# Reshaping a minibinder against an archaeal pyridoxamine 5'-phosphate oxidase

The target was an archaeal pyridoxamine 5'-phosphate oxidase, or possibly one domain of it. Its binding site combined strands, neighbouring loops and short stretches of helix, offering exposed backbone, hydrophobic side chains and charges of both signs.

Target sequence: MKDTASKVKFSKKEIQFLEQNELCRFATASKKGEPHIVPVSYVFHEGFPYIVTDYGTKKLKNLKQNPHAAILVDTAGTQKLLLISGSVAIIEKGEEYRNLYKIFHEKLDWVKRDPWKEGEAPFVRINPTFKAGWGLRDEK

Starting binder, 77 residues: MKNITELSDEEIEELIKAKKKEDPEFKKYIKLLKKGGFTGKHAKEMDELVDEIAKKENKSAQEIIAELMILEAKLKQ

Predicted complex (target, then binder):
């Protein structure tokens, strides 16, 4: 098996926080550095945040010319947040795609309500190279 | 008209009610949001909606996204 494990490790509390949330702010930038940030649903799975997007979107255009992204998971009023940034991989088909679709379908109600077929929307995996968190330290 | 960041919570709630009743662009935003918004297979349509509003109002796309996010946050209350 190739080494696809995340280089950034998450604590138990950080994993729980990521798994208990569904929304983040997803940041990309063009080749020239023009930033773009939008709210997206995400799924955290086996050490990696994933989103799904659409062909012809600004975020996908940015990622194809500049394959770096950041997400911010922030729960209003609780003073907990986690910033993750890194490189991205785009997953368009195959067994990995079908596994991710199943996970998204299981976790996100809007996916259940409006399903799609393989090839209609690419997944994006963030390979973390940096994290910063607040309010998520273990209580020891 | 006031900036949305200057409105009270009550003023924002009234704006949301009015927009849901009378504003087809906001209605489309809410419909697309329920289908994943900027996530998933309708995200291009969401980008196009934001760009259309931005052009019509002579604002940046990011400014429109921020306004919609503020309105969306109040809907969840």
């Amino acid at each position: 098996m190739k080494d696809t494990a995340s280089k950034v490790k998450f604590s138990k509390k950080e994993i729980q926080f990521l798994e208990q949330n569904e929304l983040c702010r997803f940041a990309t930038a063009s080749k020239k550095g023009e930033p773009h940030i939008v709210p997206v649903s995400y799924v955290f799975h086996e050490g990696f945040p994933y989103i799904v997007t659409d062909y012809g979107t600004k975020k996908l255009k940015n990622l194809k010319q500049n394959p770096h992204a950041a997400i911010l998971v922030d729960t209003a009023g609780t003073q907990k947040l986690l910033l993750i940034s890194g490189s991205v991989a785009i997953i368009e088909k195959g067994e990995e795609y079908r596994n991710l679709y199943k996970i998204f379908h299981e976790k996100l109600d809007w996916v259940k309500r409006d399903p799609w077929k393989e090839g209609e929307a690419p997944f994006v995996r963030i390979n973390p190279t940096f994290k910063a968190g607040w309010g998520l330290r273990d209580e020891k | 008209m006031k900036n949305i960041t200057e409105l009270s919570d009550e003023e924002i709630e009234e704006l949301i009610k009015a927009k849901k009743k009378e504003d087809p662009e906001f209605k489309k935003y809410i419909k697309l949001l329920k289908k994943g918004g900027f996530t998933g297979k309708h995200a291009k349509e969401m980008d196009e909606l934001v760009d259309e509003i931005a052009k019509k109002e002579n604002k940046s796309a990011q400014e429109i996204i921020a306004e919609l996010m503020i309105l969306e946050a109040k809907l969840k209350q």

The binder met this site mainly through the loop between its second and third helices, the ends of those helices, and its fourth helix. Each mutant was built on the incumbent, the best design so far, and compared with it. All structures and binding outcomes here were computational predictions, and none was measured in an experiment.

## D47K + I65W

Binder D47, in helix 3, rested against target T57 and hydrogen-bonded to the backbone of K58, while I65 in helix 4 lay against target V38. The model suggested that D47K + I65W left affinity far lower than before. The mutant could not be placed reliably. Lysine cannot accept a hydrogen bond as aspartate does, and tryptophan may have been too bulky beside V38.

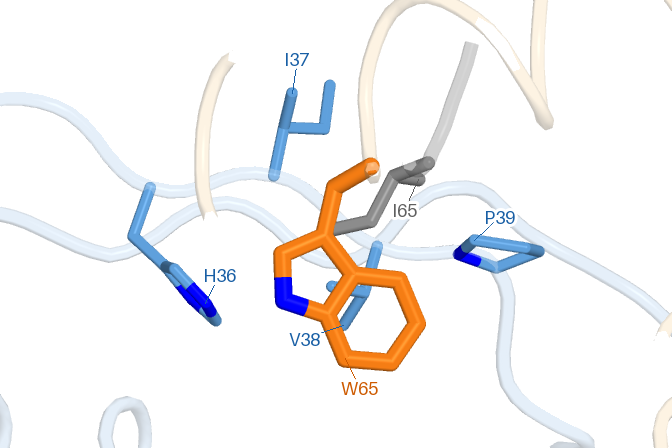
Binder I65W near target H36, I37, V38 and P39, with the old side chain gray, the new one orange and target residues blue. The close-ups each come from a single predicted structure, whose polar contacts are dashed; the text counts only contacts that most of the models share.

## G36L + K44L

Binder G36, in the loop, only grazed target W110. K44 in helix 3 lay against target D54 and G56, its backbone hydrogen-bonding to D54. For predicted binding, G36L + K44L was strongly detrimental, and no dependable arrangement emerged. Leucine may have restricted a turn that needed glycine, or been a poor substitute for lysine beside acidic D54.

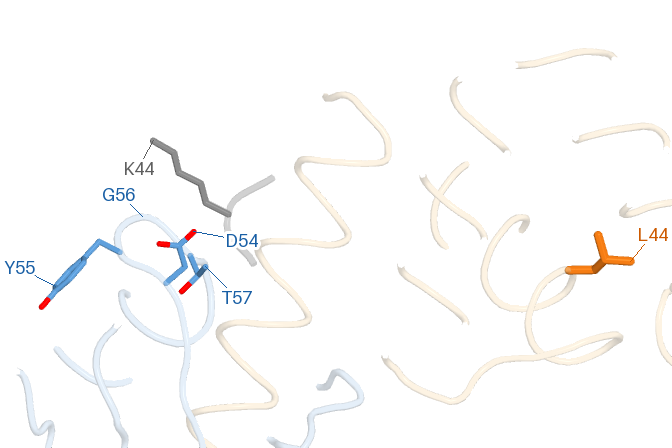
Binder K44L, laid onto the earlier design's pose, beside target D54, Y55, G56 and T57.

## K34N + G40S

The backbone of binder K34, in helix 2, hydrogen-bonded to target R113, and loop residue G40 made a backbone-to-backbone hydrogen bond with target V52. The K34N + G40S mutant was predicted to bind less tightly than the incumbent. Its position on the target was uncertain. Where backbones approach so closely, even serine may take up too much room.

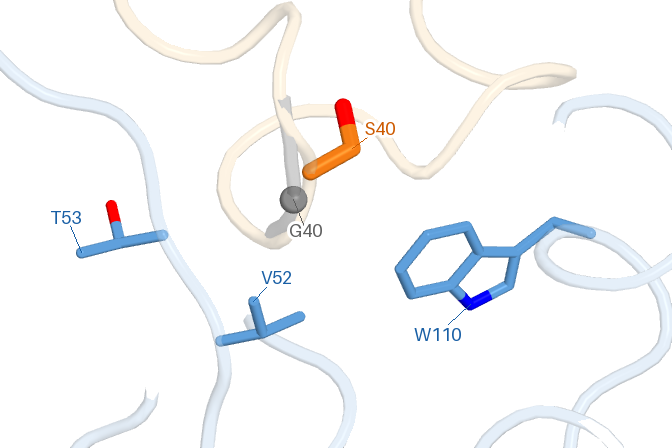
Binder G40S near target V52, T53 and W110.

## K34L + A43F

Binder K34 offered its backbone to target R113, while A43 in helix 3 lightly brushed target T53, D54, T57 and K59. Predicted affinity for K34L + A43F went down sharply, with no trustworthy binding mode. Alanine's many near neighbours suggested a tight space that a phenyl ring would overfill, although K34L may also have contributed.

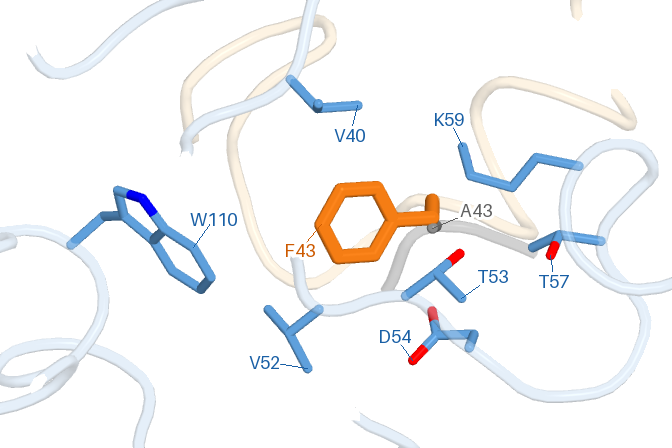
Binder A43F among target V40, V52, T53, D54, T57, K59 and W110.

## I12L + T39S

Binder I12, in helix 1, had no lasting target contact. Loop residue T39 hydrogen-bonded to the backbone of target S41 and nestled against S41, V52 and W110. With I12L + T39S present, the binder's hold was predicted to tighten, and this mutant became the incumbent.

S39 kept the hydrogen bond and the W110 contact but no longer pressed against S41 or V52. Dropping threonine's methyl group may have eased crowding while preserving the useful hydroxyl. L12 stayed clear of the target, though an indirect contribution could not be excluded.

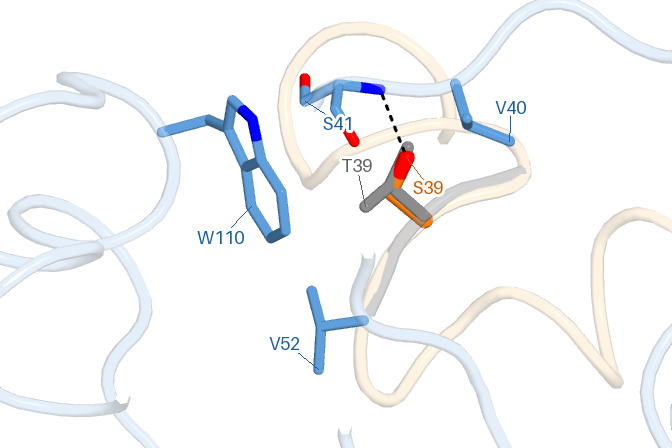
Binder T39S beside target V40, S41, V52 and W110.

## G40M + K41I

Binder G40 paired with the backbone of target V52. Its loop neighbour K41 formed a salt bridge with target D114, hydrogen-bonded to the backbone of P115 and lay against W116. Grafting G40M + K41I onto the incumbent greatly loosened its predicted grip and left its placement unresolved. Methionine probably crowded the backbone pairing, and isoleucine lacks lysine's charged, hydrogen-bonding tip.

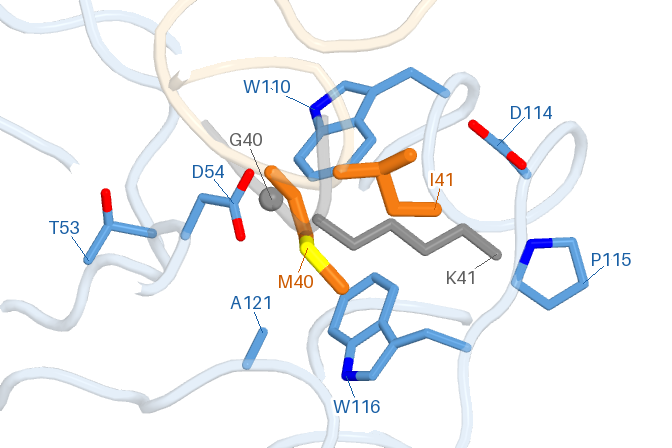
Binder G40M + K41I near target T53, D54, W110, D114, P115, W116 and A121.

## K27Q + M69E

Binder K27, in helix 2, made no consistent target contact, whereas M69 in helix 4 leaned on target R25 and P39. The model suggested that K27Q + M69E left affinity higher than before, and both replacements were carried forward.

E69 retained the P39 contact and formed a salt bridge with R25. Glutamate's short hydrocarbon stem can rest on proline while its carboxylate meets arginine. This was the likelier source of the gain, since Q27 remained off the interface, but neither replacement was tested alone.

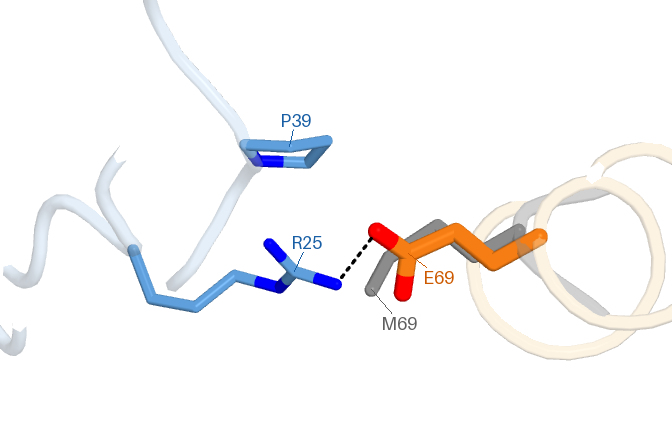
Binder M69E beside target R25 and P39.

## A43Q + Q62Y

Binder A43 sat just within reach of target T53, D54, T57 and K59, and Q62 in helix 4 hydrogen-bonded to the backbone of target I37. For modelled binding, A43Q + Q62Y was highly detrimental. No reliable complex was found. Like phenylalanine, glutamine may have been too large at 43, while a rigid tyrosine at 62 might not reproduce the amide's hydrogen bond.

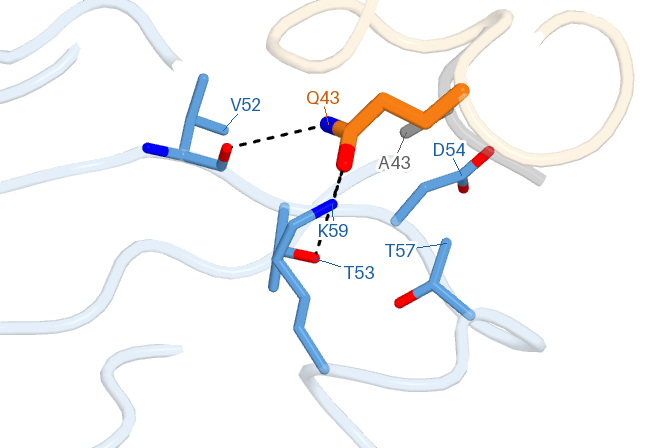
Binder A43Q among target V52, T53, D54, T57 and K59.

## G36S + K44Y

Binder G36 skimmed target W110, and K44 lay along target D54 and G56. The G36S + K44Y mutant was expected to bind far less tightly than the incumbent, and its docking was uncertain. Serine is small, so any harm at 36 may have reflected backbone shape more than bulk. Tyrosine, like leucine earlier, also removed the positive charge near D54.

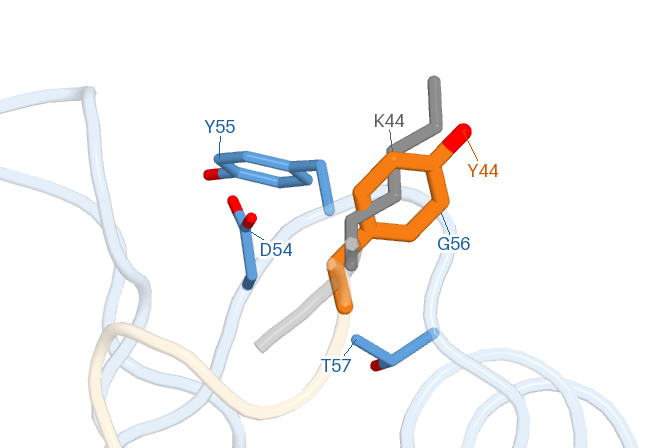
Binder K44Y, laid onto the earlier design's pose, beside target D54, Y55, G56 and T57.

## G40M + Q62H

Binder G40 and Q62 both hydrogen-bonded to target backbone, at V52 and I37 respectively. Predicted affinity for G40M + Q62H fell steeply, and the binder had no well-defined position. G40M had now fared badly with different partners, which strengthened the suspicion of crowding. Histidine might also have lacked glutamine's reach.

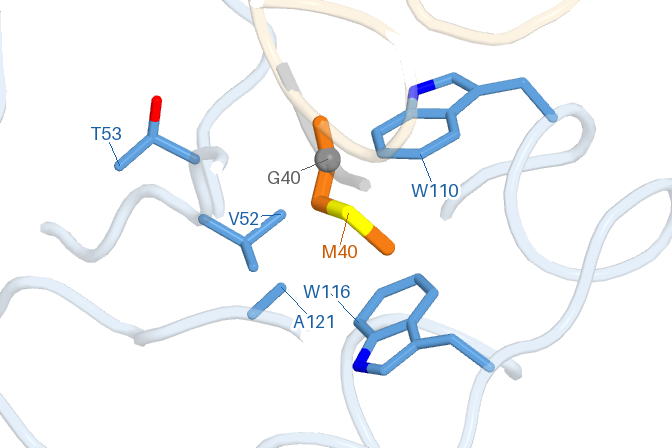
Binder G40M near target V52, T53, W110, W116 and A121.

## F38L + I65V

Binder F38, in the loop, covered target V38 and P39, and its backbone hydrogen-bonded to K59. In the incumbent, I65 only lightly touched target I37 and V38. With F38L + I65V present, the predicted hold loosened.

L38 kept the same partners, and V65 settled against V38. Elsewhere, binder K35 came to rest on target D114 and binder K41 gained a salt bridge with target E120. These contacts did not explain the loss, although smaller side chains may have covered the hydrophobic patch less fully.

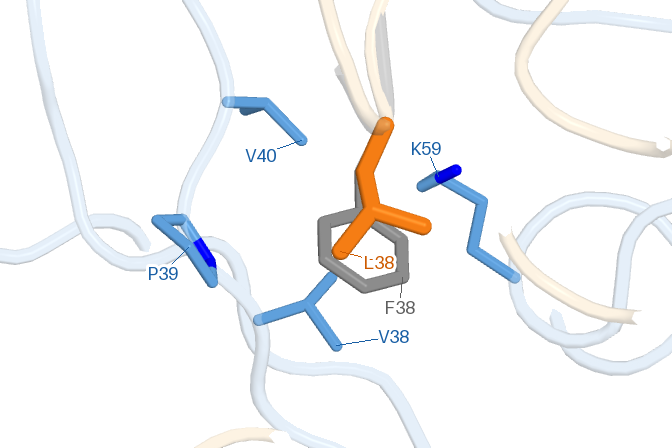
Binder F38L beside target V38, P39, V40 and K59.

## G40V + K41V

Binder G40 met the backbone of target V52, while K41 engaged target D114, P115 and W116. Grafting G40V + K41V onto the incumbent severely weakened its computed grip, leaving no convincing fit. The likely causes echoed G40M + K41I: a side chain where space was scarce, and no positive charge for D114.

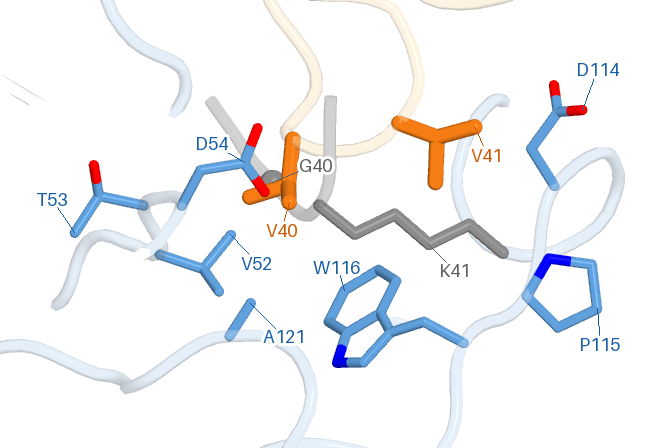
Binder G40V + K41V near target V52, T53, D54, D114, P115, W116 and A121.

## G36I + I65Q

Binder G36 lay at the edge of target W110, and I65 at the edge of target I37 and V38. The model suggested that G36I + I65Q left affinity much lower than before, and it could not settle on a placement. Branched isoleucine may have strained the loop, while polar glutamine seemed ill suited to hydrophobic neighbours.

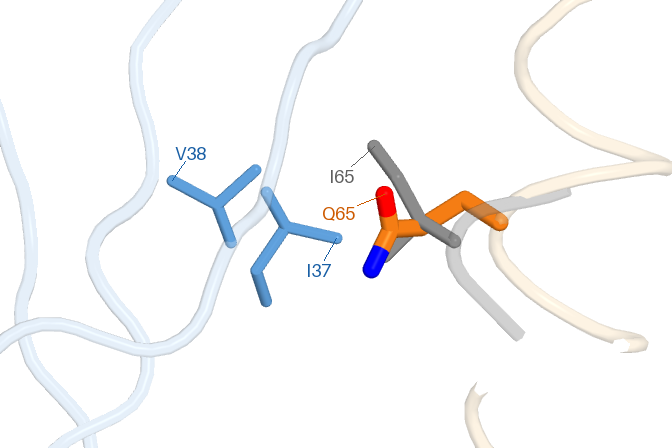
Binder I65Q near target I37 and V38.

## G36L + E69Q

Binder G36 made only glancing contact with target W110, whereas E69 formed a salt bridge with target R25 and rested on P39. For predicted binding, G36L + E69Q was very detrimental, and the binding mode was unclear. Glutamine removed the charge facing R25, but uncharged methionine had allowed a defined complex earlier. That pointed toward G36L as the main problem.

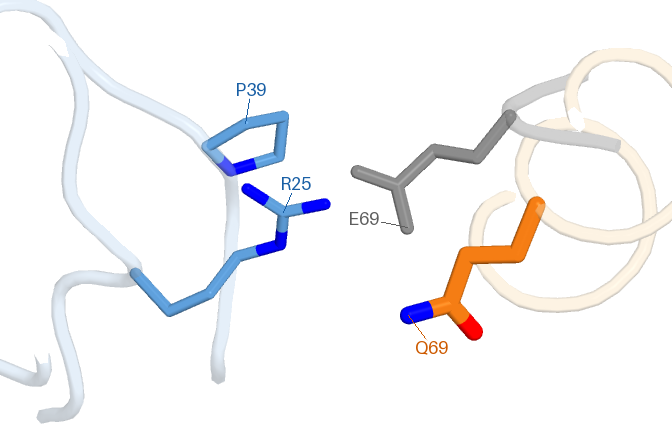
Binder E69Q, laid onto the earlier design's pose, beside target R25 and P39.

## K35D + F38L

Binder K35, in helix 2, brushed target W110 and D114, and F38 covered target V38 and P39. The K35D + F38L mutant was predicted to bind much less tightly than the incumbent.

L38 again kept phenylalanine's contacts, including the backbone hydrogen bond to target K59. D35, however, lay against D114, bringing negative charges together. That repulsion plausibly explained why the loss exceeded that of F38L + I65V.

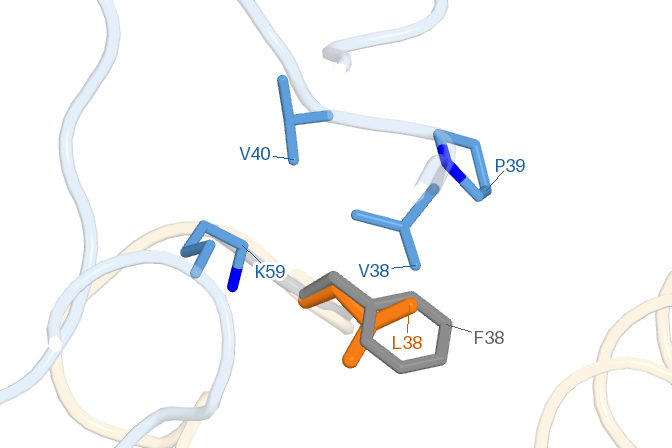
Binder F38L next to target V38, P39, V40 and K59.

## K35H + F38I

Binder K35 lay on the fringe of target W110 and D114, while F38 contacted target V38, P39 and K59. Predicted affinity for K35H + F38I dropped heavily, and the resulting structure was too uncertain to interpret. Histidine is mostly neutral and would offer D114 less attraction. Isoleucine, like leucine, lacks the broad ring that probably suited V38 and P39.

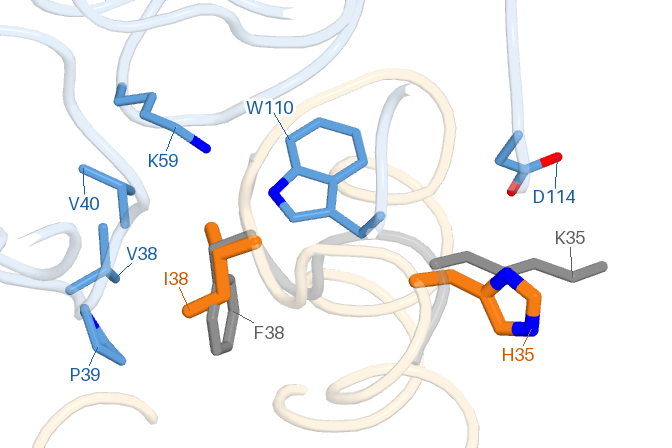
Binder K35H + F38I near target V38, P39, V40, K59, W110 and D114.

## E72D + L75M

Binder E72 and L75, both in helix 4, had no persistent contact with the target. With E72D + L75M present, the binder's hold was predicted to tighten, and the mutant replaced the incumbent. Neither new side chain engaged the target steadily, so direct contacts did not explain the gain.

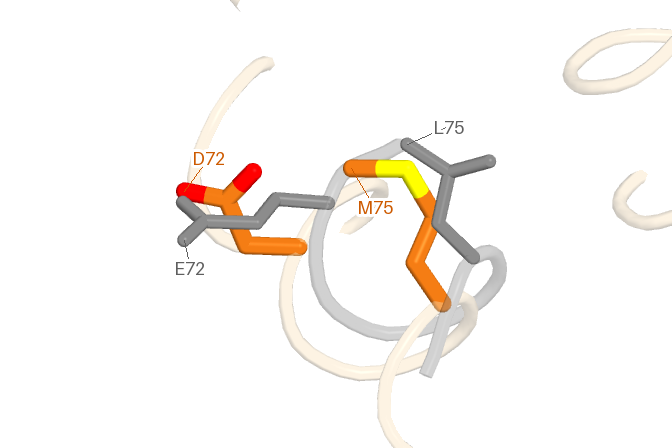
Binder E72D + L75M, with no target residue close enough to be drawn.

## What this target wants from a binder

The best design overall carried I12L + K27Q + T39S + M69E + E72D + L75M. It was predicted to bind far better than the start, with a confidently modelled interface.

Final sequence: MKNITELSDEELEELIKAKKKEDPEFQKYIKLLKKGGFSGKHAKEMDELVDEIAKKENKSAQEIIAELEILDAKMKQ

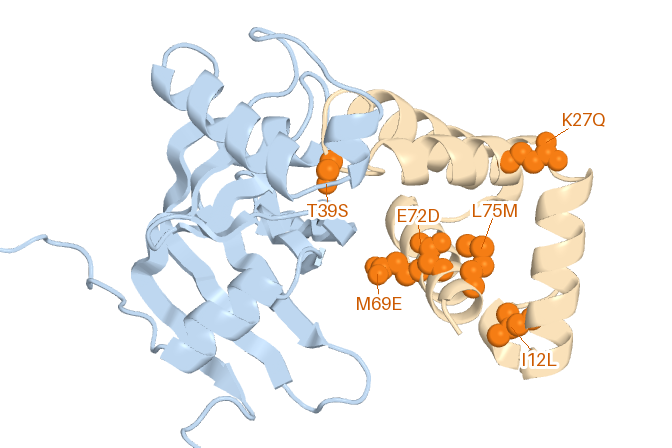
The final complex, with the target pale blue, the binder pale orange and side chains that differ from the start shown as orange spheres.

Because replacements came in pairs, preferences at single positions remained inferences. In the binder's loop, the predictions favored aromatic F38 over target V38 and P39, a small hydroxyl at 39 for the backbone of target S41, and glycine at 40 against target V52. They also favored a long, positive K41 reaching target D114, P115 and W116. Binder H42 hydrogen-bonded to D114 too, but was never varied.

In the flanking helices, the favored design kept K34 with its backbone bonded to target R113, K35 and K44 beside target D114 and D54, and D47 bonded to the backbone of target K58. Helix 4 supplied the Q62 amide for the backbone of target I37, a medium-sized hydrophobic I65 for V38, and acidic E69 for R25.

The predictions argued against side chains at binder positions 36 and 40, bulk at 43, loss of the ring at 38 or the lysines at 41 and 44, and negative charge at 35 beside target D114.